# Design review: an antibody Fv against a Pseudaeromonas glutaredoxin

This site asks a binder to cover exposed methionine, proline and aromatic side chains while also satisfying the charges and backbone groups between them. The target is a GrxA family glutaredoxin from Pseudaeromonas. All structures and binding effects here are computed, not measured, and may be mistaken.

Target sequence: MEKVTIYGKPMCPYCDMAVSVCRQKGFEFEYIDIFAKQMSIADLHDIVGKPVRTVPQIFVGDQHIGGYTDFAAWLTEQGQA

Starting Fv: VH: QVQLVQSGAEVKKPGSSVKVSCKASGGSIRDFAISWVRQAPGQGLEWMGWIDAKFGYPNYAQKFQGRVIITADESSNTAYMELNSLKSEDTAVYYCAKMELKEPRIDDDDNDHAFDIWGQGTMVTVSS VL: DIVLTQTPLSLPVSLGDQASISCRSSQSLLTRFGKNLLHWYLQKPGQSPKLLIYKASNRFSGVPDRFSGSGSGTDFTLKISRVEAEDLGVYFCSQSYDYPAFTFGAGTKLELK

This is the structural model for those sequences.
Amino acid sequence: MEKVTIYGKPMCPYCDMAVSVCRQKGFEFEYIDIFAKQMSIADLHDIVGKPVRTVPQIFVGDQHIGGYTDFAAWLTEQGQA
Amino acid sequence: QVQLVQSGAEVKKPGSSVKVSCKASGGSIRDFAISWVRQAPGQGLEWMGWIDAKFGYPNYAQKFQGRVIITADESSNTAYMELNSLKSEDTAVYYCAKMELKEPRIDDDDNDHAFDIWGQGTMVTVSS
Amino acid sequence: DIVLTQTPLSLPVSLGDQASISCRSSQSLLTRFGKNLLHWYLQKPGQSPKLLIYKASNRFSGVPDRFSGSGSGTDFTLKISRVEAEDLGVYFCSQSYDYPAFTFGAGTKLELK
């Protein structure tokens, strides 16, 4: 499985759940705290390629999966639930 | 209006396990998170963990990691908390509580992590 | 973990008194967007806790206006302008800043003299 990239922020339950799922499943992942990186909404729009307003924003390789709900559904479809 | 109803009181021996149920009505457990909080006699409140029932992924307080299992069953609209290897210090009232869970906005702190609805509590007594 | 220290632990009152309960946090609960992630609960005798105040100063639905919350950062106060019999019980503060490591204060027992 390609590397998972999680863009998140503090005080974000679903951000922490995404990280926890990656650890539990043994996925290679990177967590990017958008506040620590001083990223704007515009920076995240550029990375995602479309307007986004919430975190987390999750990638598998270059593919934008979406938020945590999308990631959990994607994992189920991959037989990784 | 959401309500949470818990299973009845239990008396257990040291070393055994207990499984407490928390049935929701007036709403679906898919739409919120269920937390578990305990209160030992004469003591304060201690958060144990929570579950997003829609996806079945629990999160546990570090103190209880490895001893607690939190699950949910959407078909029965019920969450469960199982605590293993019971000791006398696990004697407590165990509460389930609802909290809102959503993906927060990038530019706001719009997640409320307060526990707005609580079950009635389940007394678990661990004695030899 | 964030430690919440409540004072006093016991607060004897007469009905009609004003009551004031303090909650101090070991670190700031103020977010970058100006929200204080500190909440207040009342546990009446024989009952489960009930939410009173969320995010330091917001009264939860159905909570009488004699309850007010204030404070920011590390110091928070719950006030009851005129204590009624149904207000007796144990008051807990709780923080959700250090999610998922939610913590509670030890409680303040509001009781009759």
């Amino acid at each position: 499985m390609e590397k998972v990239t999680i863009y998140g922020k503090p005080m974000c339950p679903y951000c922490d759940m995404a990280v926890s799922v990656c650890r539990q499943k043994g996925f290679e992942f990177e967590y990017i705290d958008i506040f620590a990186k001083q990223m704007s909404i515009a920076d995240l729009h550029d990375i995602v390629g479309k307007p986004v307003r919430t975190v987390p924003q999750i990638f598998v390789g270059d593919q934008h999966i979406g938020g945590y709900t999308d990631f959990a559904a994607w994992l189920t479809e991959q037989g990784q639930a | 209006q959401v309500q949470l109803v818990q299973s009845g009181a239990e008396v257990k021996k040291p070393g055994s396990s207990v499984k407490v149920s928390c049935k929701a009505s007036g709403g679906s457990i898919r739409d919120f998170a269920i937390s578990w909080v305990r209160q030992a006699p004469g003591q304060g409140l201690e958060w144990m963990g929570w579950i997003d029932a829609k996806f079945g992924y629990p999160n546990y307080a570090q103190k209880f990691q490895g001893r607690v299992i939190i699950t949910a069953d959407e078909s029965s609209n019920t969450a469960y908390m199982e605590l293993n290897s019971l000791k006398s210090e696990d004697t407590a009232v165990y509460y389930c509580a609802k909290m809102e869970l959503k993906e927060p906005r990038i530019d706001d702190d719009d997640n409320d992590h307060a526990f707005d609805i609580w079950g009635q509590g389940t007394m678990v007594t661990v004695s030899s | 973990d964030i430690v919440l220290t409540q004072t006093p632990l016991s607060l004897p009152v007469s009905l009609g008194d004003q009551a004031s309960i303090s909650c101090r946090s070991s670190q700031s609960l103020l977010t970058r967007f100006g929200k204080n992630l500190l909440h207040w609960y009342l546990q009446k005798p024989g009952q489960s806790p009930k939410l009173l105040i969320y995010k330091a100063s917001n009264r939860f639905s159905g909570v009488p206006d004699r309850f007010s919350g204030s404070g920011s950062g590390t110091d928070f106060t719950l006030k009851i302008s005129r204590v009624e019999a149904e207000d007796l019980g144990v008051y807990f503060c709780s923080q959700s800043y250090d999610y998922p490591a939610f913590t509670f204060g030890a409680g303040t027992k509001l009781e009759l003299k």

Numbering runs sequentially along each chain and follows no antibody scheme. At the start, CDR-H3 hydrogen-bonds to the backbone of target R53 and V55, CDR-H2 lies against target Y14, M17 and Y68, and the light chain covers target M11, P13 and F35. Each mutant is built from and compared with the reference, the best design so far.

## Heavy-chain P104->L and I106->R

This mutant's predicted grip on the target loosens sharply. In the reference, heavy-chain P104 rests against target K9, C12 and V55, while heavy-chain I106 nestles among target I34, I41, R53 and T54. Both make backbone hydrogen bonds. The mutant cannot be placed reliably. Arginine plausibly suits this partly hydrophobic spot beside target R53 poorly, but neither swap is tested alone.

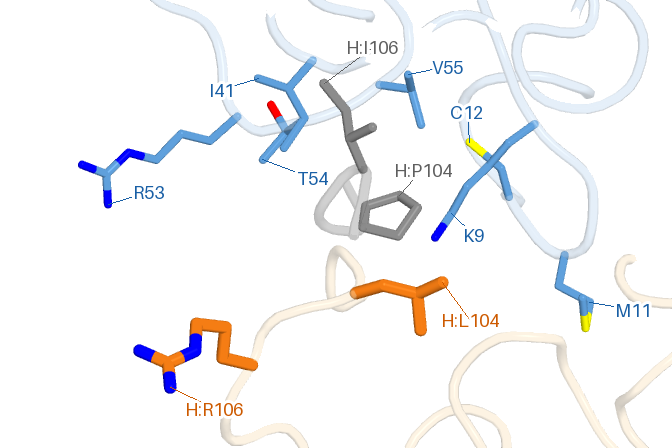
Heavy-chain P104->L and I106->R laid onto the earlier pose near target K9, I41, R53 and V55, with old side chains gray, new ones orange and target residues blue. In every panel, a dashed line is a polar contact in that particular model; the text follows the consensus of the predictions, so the two can differ.

## Heavy-chain A53->S and G56->S

This mutant is predicted to bind the target far better. Heavy-chain position 53 makes no stable contact before or after, whereas the backbone of heavy-chain S56 gains a hydrogen bond to target Y68. Nearby, heavy-chain F55 gains target P13 and loses target A72. The serines may reseat CDR-H2, though their contributions cannot be separated. Both carry forward into the new reference.

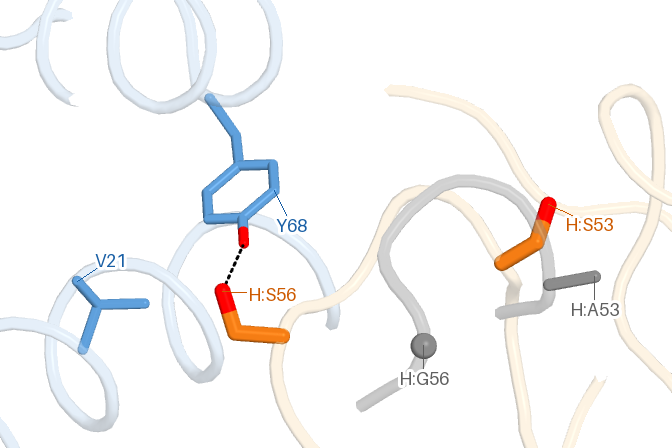
Heavy-chain A53->S and G56->S near target V21 and Y68, with the old binder laid onto the new pose.

## Heavy-chain D107->E and light-chain Y99->S

The prediction classes this mutant as strongly affinity-reducing. Either acid at heavy-chain 107 touches target I41. Light-chain 99 trades packing against target P13 for a hydrogen bond to target D16, and heavy-chain F55 loses target P13, Y14 and M17. Removing the tyrosine ring is a plausible cost, but the pairing prevents a firm attribution.

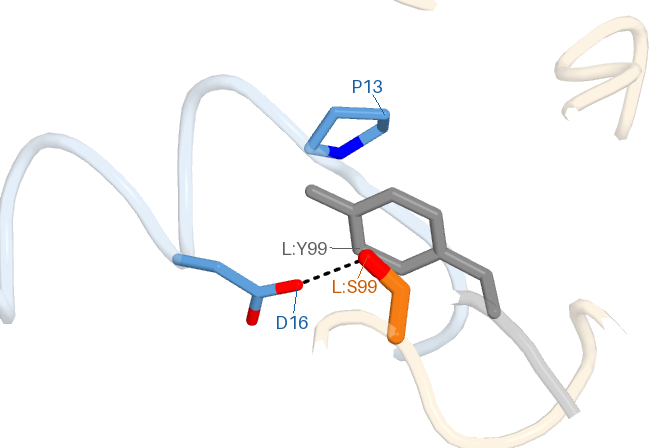
Light-chain Y99->S beside target P13 and D16.

## Light-chain Y99->R

In this binder, the swap greatly reduces predicted binding. Arginine forms a salt bridge with target D16 but gives up target P13, and heavy-chain F55 loses the same contacts as before. An exposed charge pair, competing with water, apparently cannot repay the lost packing.

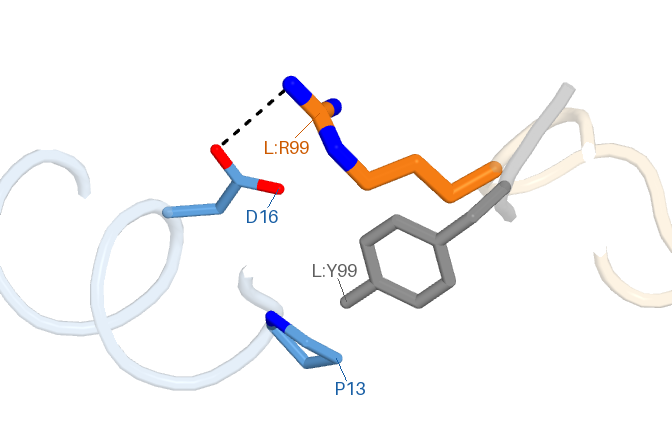
Light-chain Y99->R beside target P13 and D16.

## Heavy-chain K54->L

The modelled grip loosens greatly. Lysine hydrogen-bonds to target Y14, which a leucine side chain cannot do. Leucine settles against target T69 and A72 instead, while heavy-chain F55 leaves target P13, Y14 and M17. The lysine may help hold CDR-H2 in position.

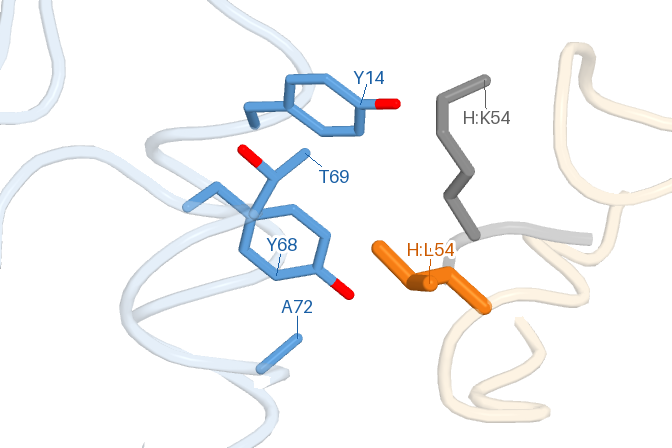
Heavy-chain K54->L with target Y14, Y68, T69 and A72.

## Heavy-chain R105->P

This mutant is expected to bind the target much worse. Proline removes a positive charge close to target R53 and keeps the backbone hydrogen bond to target K9, but heavy-chain L101 loses target Y14. Proline's restricted backbone may strain CDR-H3 enough to outweigh any relief from repulsion.

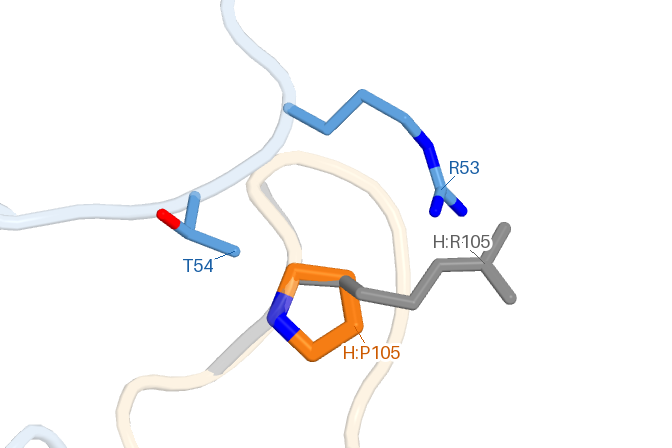
Heavy-chain R105->P near target R53 and T54.

## Light-chain T31->Y and Y99->F

This pair is computed to be strongly affinity-reducing. Light-chain 31 still touches target M11, and light-chain F99 keeps target P13 while adding M11. Heavy-chain Y57 loses target V21. These modest changes do not explain so large a drop.

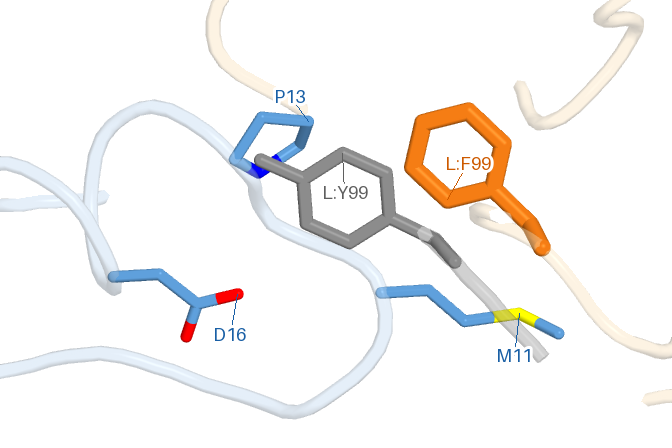
Light-chain Y99->F with target M11, P13 and D16.

## Heavy-chain D52->E and light-chain Y99->H

Together, these swaps sharply reduce predicted binding. The longer heavy-chain acid turns a glancing contact with target Y14 into packing and a hydrogen bond. Light-chain H99 keeps target P13 and hydrogen-bonds to target D16. However, heavy-chain F55 and Y57 both lose target M17, suggesting that the polar gains come at the expense of aromatic packing.

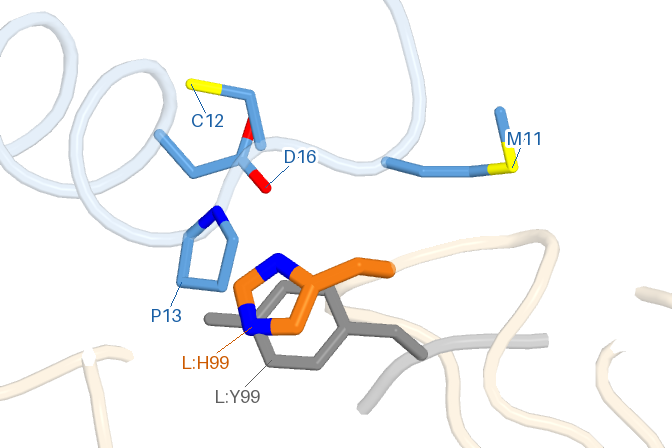
Light-chain Y99->H with target M11, C12, P13 and D16.

## Light-chain R32->G and Y97->L

The predicted grip loosens severely. In the reference, light-chain R32 lies against target F35 and light-chain Y97 against target M11. The mutant has no dependable pose, so its contacts are unknown. Both swaps shrink side chains that cover hydrophobic surface, and either could be responsible.

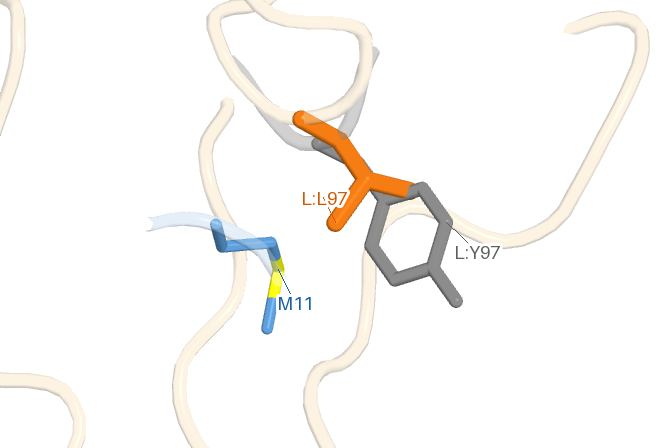
Light-chain Y97->L near target M11.

## Light-chain R32->S

This mutant is modelled to bind the target far worse. Arginine lies against target F35, whereas serine only grazes it. A long side chain with a flat, cationic end suits an aromatic ring, and serine probably lacks the reach to substitute.

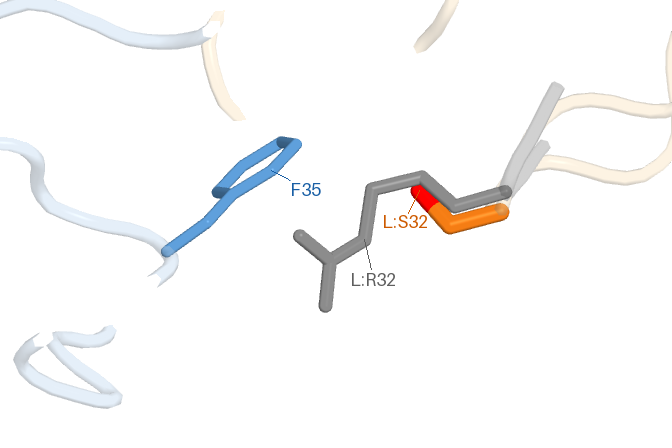
Light-chain R32->S beside target F35.

## Light-chain P100->S

The prediction classes this swap as affinity-enhancing. Neither residue makes a lasting target contact, but neighboring light-chain Y99 gains packing against target D16, while heavy-chain Y57 loses target S20. Removing proline may free CDR-L3 to seat its tyrosine better. The swap joins the two heavy-chain serines in the reference.

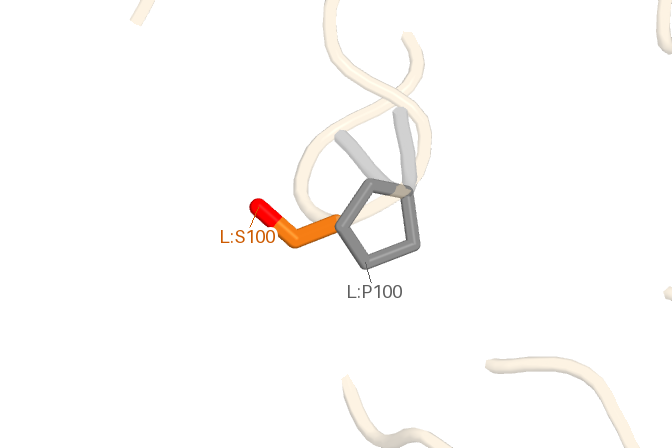
Light-chain P100->S, with no target residue near enough to draw.

## Heavy-chain E103->Q

In this binder, the swap leaves predicted binding essentially unaltered. Glutamine keeps glutamate's packing against target Y14 and P56 and its hydrogen bond to the backbone of target Y68. Shape and hydrogen bonding seem to matter more here than charge. The reference keeps glutamate.

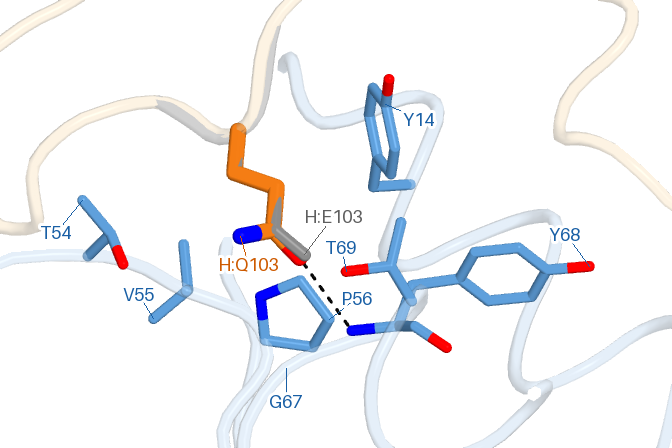
Heavy-chain E103->Q with target Y14, P56 and Y68.

## Heavy-chain F55->Y

The computed grip loosens. Phenylalanine touches target P13, Y14, M17 and Y68. Tyrosine hydrogen-bonds to target T69 and reaches target A72, but leaves target P13 and M17, while heavy-chain K54 loses target Y14. Satisfying the hydroxyl may draw the ring out of a better hydrophobic seat.

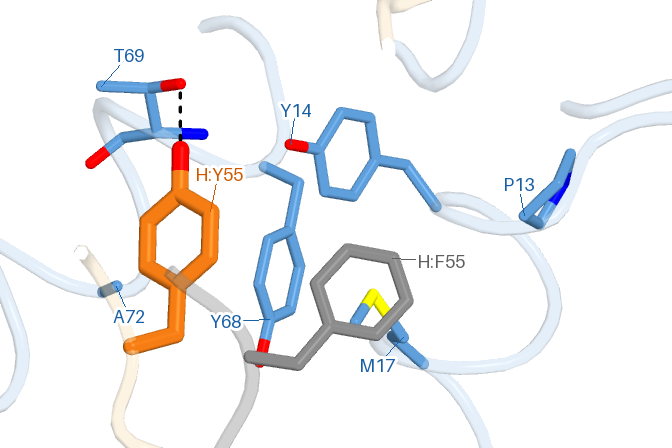
Heavy-chain F55->Y among target P13, Y14, M17, Y68, T69 and A72.

## Heavy-chain P104->S

This mutant is predicted to bind the target about as well. Serine loses packing against target K9 and V55 but retains the target C12 contact and the backbone hydrogen bond to target V55, which may matter more. Heavy-chain F55 also trades target P13 for V21 and F71, so losing that contact is not always costly. The reference keeps proline.

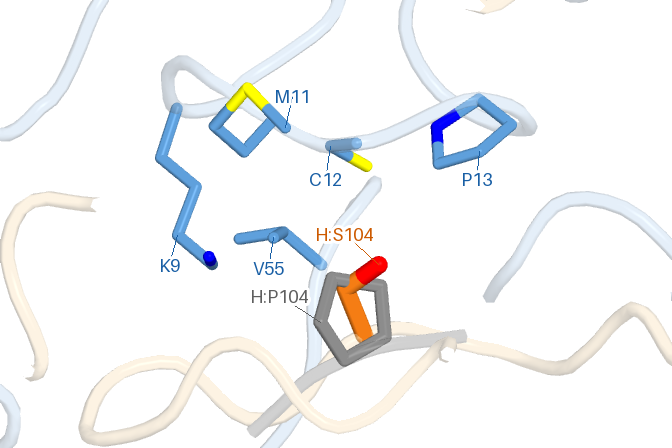
Heavy-chain P104->S with target K9, C12 and V55.

## Light-chain Y99->P

This swap is computed to be affinity-reducing. In the current reference, tyrosine touches target M11, P13 and D16, and hydrogen-bonds to target D16 and the backbone of target C12. Proline retains only target M11 and P13, suggesting that nonpolar contact alone is insufficient.

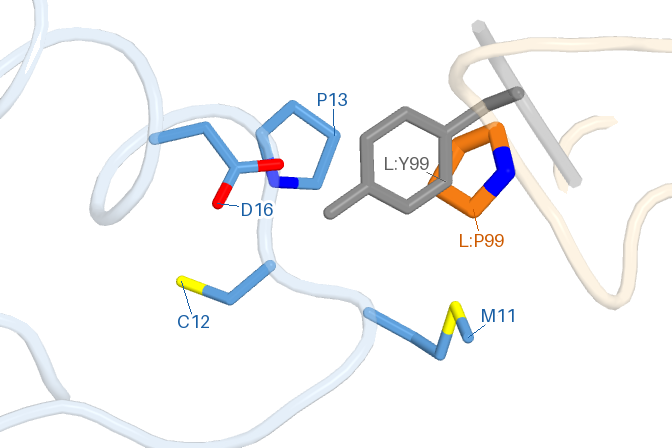
Light-chain Y99->P with target M11, C12, P13 and D16.

## Light-chain F33->N and L37->T

These swaps greatly reduce expected binding. Light-chain F33 covers target F35 and light-chain L37 brushes target M11, but neither polar replacement holds a contact. Heavy-chain K54 also loses target Y14. Reduced hydrophobic cover is a likely cause, though each swap's share is unknown.

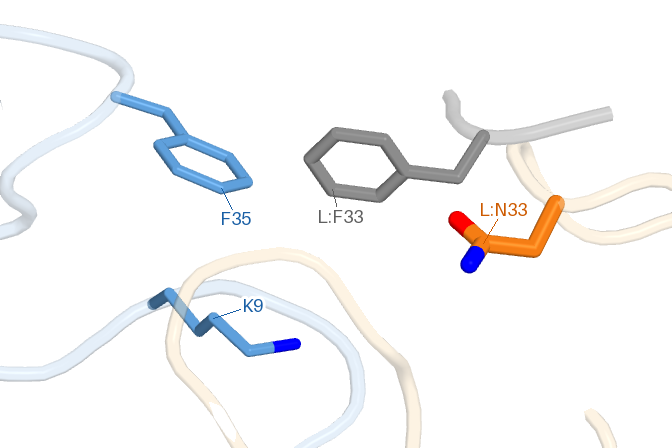
Light-chain F33->N near target K9 and F35.

## Heavy-chain K102->N

The predicted grip loosens. Both residues only skim target Y14, so direct contacts do not explain the result. Heavy-chain D107 loses target I41 and heavy-chain E103 gains target G67, hinting at a shift in CDR-H3.

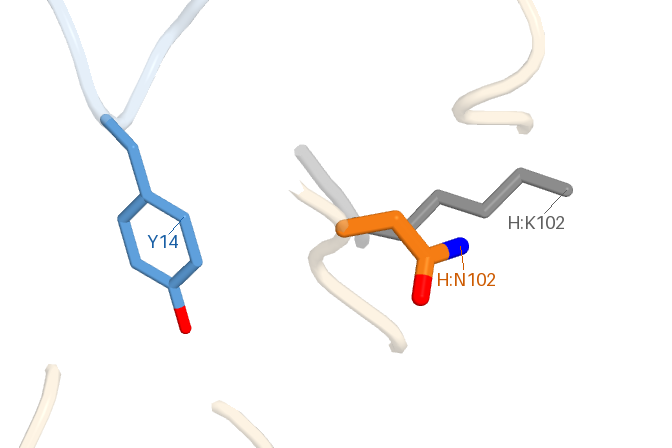
Heavy-chain K102->N near target Y14.

## The final design and what the target wants

The best design carries heavy-chain A53->S and G56->S with light-chain P100->S. It is predicted to bind far better than the start, and its interface is modelled with confidence.

Final Fv: VH: QVQLVQSGAEVKKPGSSVKVSCKASGGSIRDFAISWVRQAPGQGLEWMGWIDSKFSYPNYAQKFQGRVIITADESSNTAYMELNSLKSEDTAVYYCAKMELKEPRIDDDDNDHAFDIWGQGTMVTVSS VL: DIVLTQTPLSLPVSLGDQASISCRSSQSLLTRFGKNLLHWYLQKPGQSPKLLIYKASNRFSGVPDRFSGSGSGTDFTLKISRVEAEDLGVYFCSQSYDYSAFTFGAGTKLELK

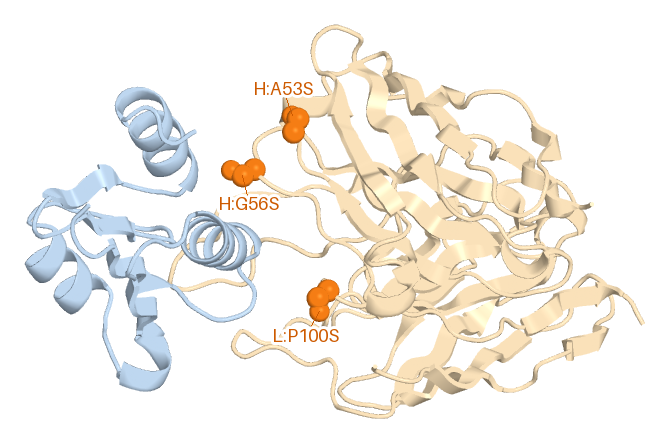
The final complex, with the target pale blue, the binder pale orange and side chains that differ from the start as orange spheres.

The predictions favor keeping the main contact residues and placing serines beside them, at heavy-chain 53 and 56 together and at light-chain 100. In CDR-H2, they favor lysine at heavy-chain 54 to hydrogen-bond with target Y14, and phenylalanine at heavy-chain 55 to cover the patch around target M17. They also favor long light-chain R32 and aromatic light-chain F33 against target F35, and tyrosine at light-chain 99 for both packing and hydrogen bonding around target P13 and D16.

In CDR-H3, the favored design keeps its backbone bonds to target K9, R53 and V55, with hydrophobic heavy-chain I106 against target I34 and I41. Glutamine is tolerated at heavy-chain 103 and serine at heavy-chain 104. The predictions argue against proline at heavy-chain 105, asparagine at heavy-chain 102, shorter side chains over target F35, and trading aromatic packing for a new hydrogen bond or salt bridge.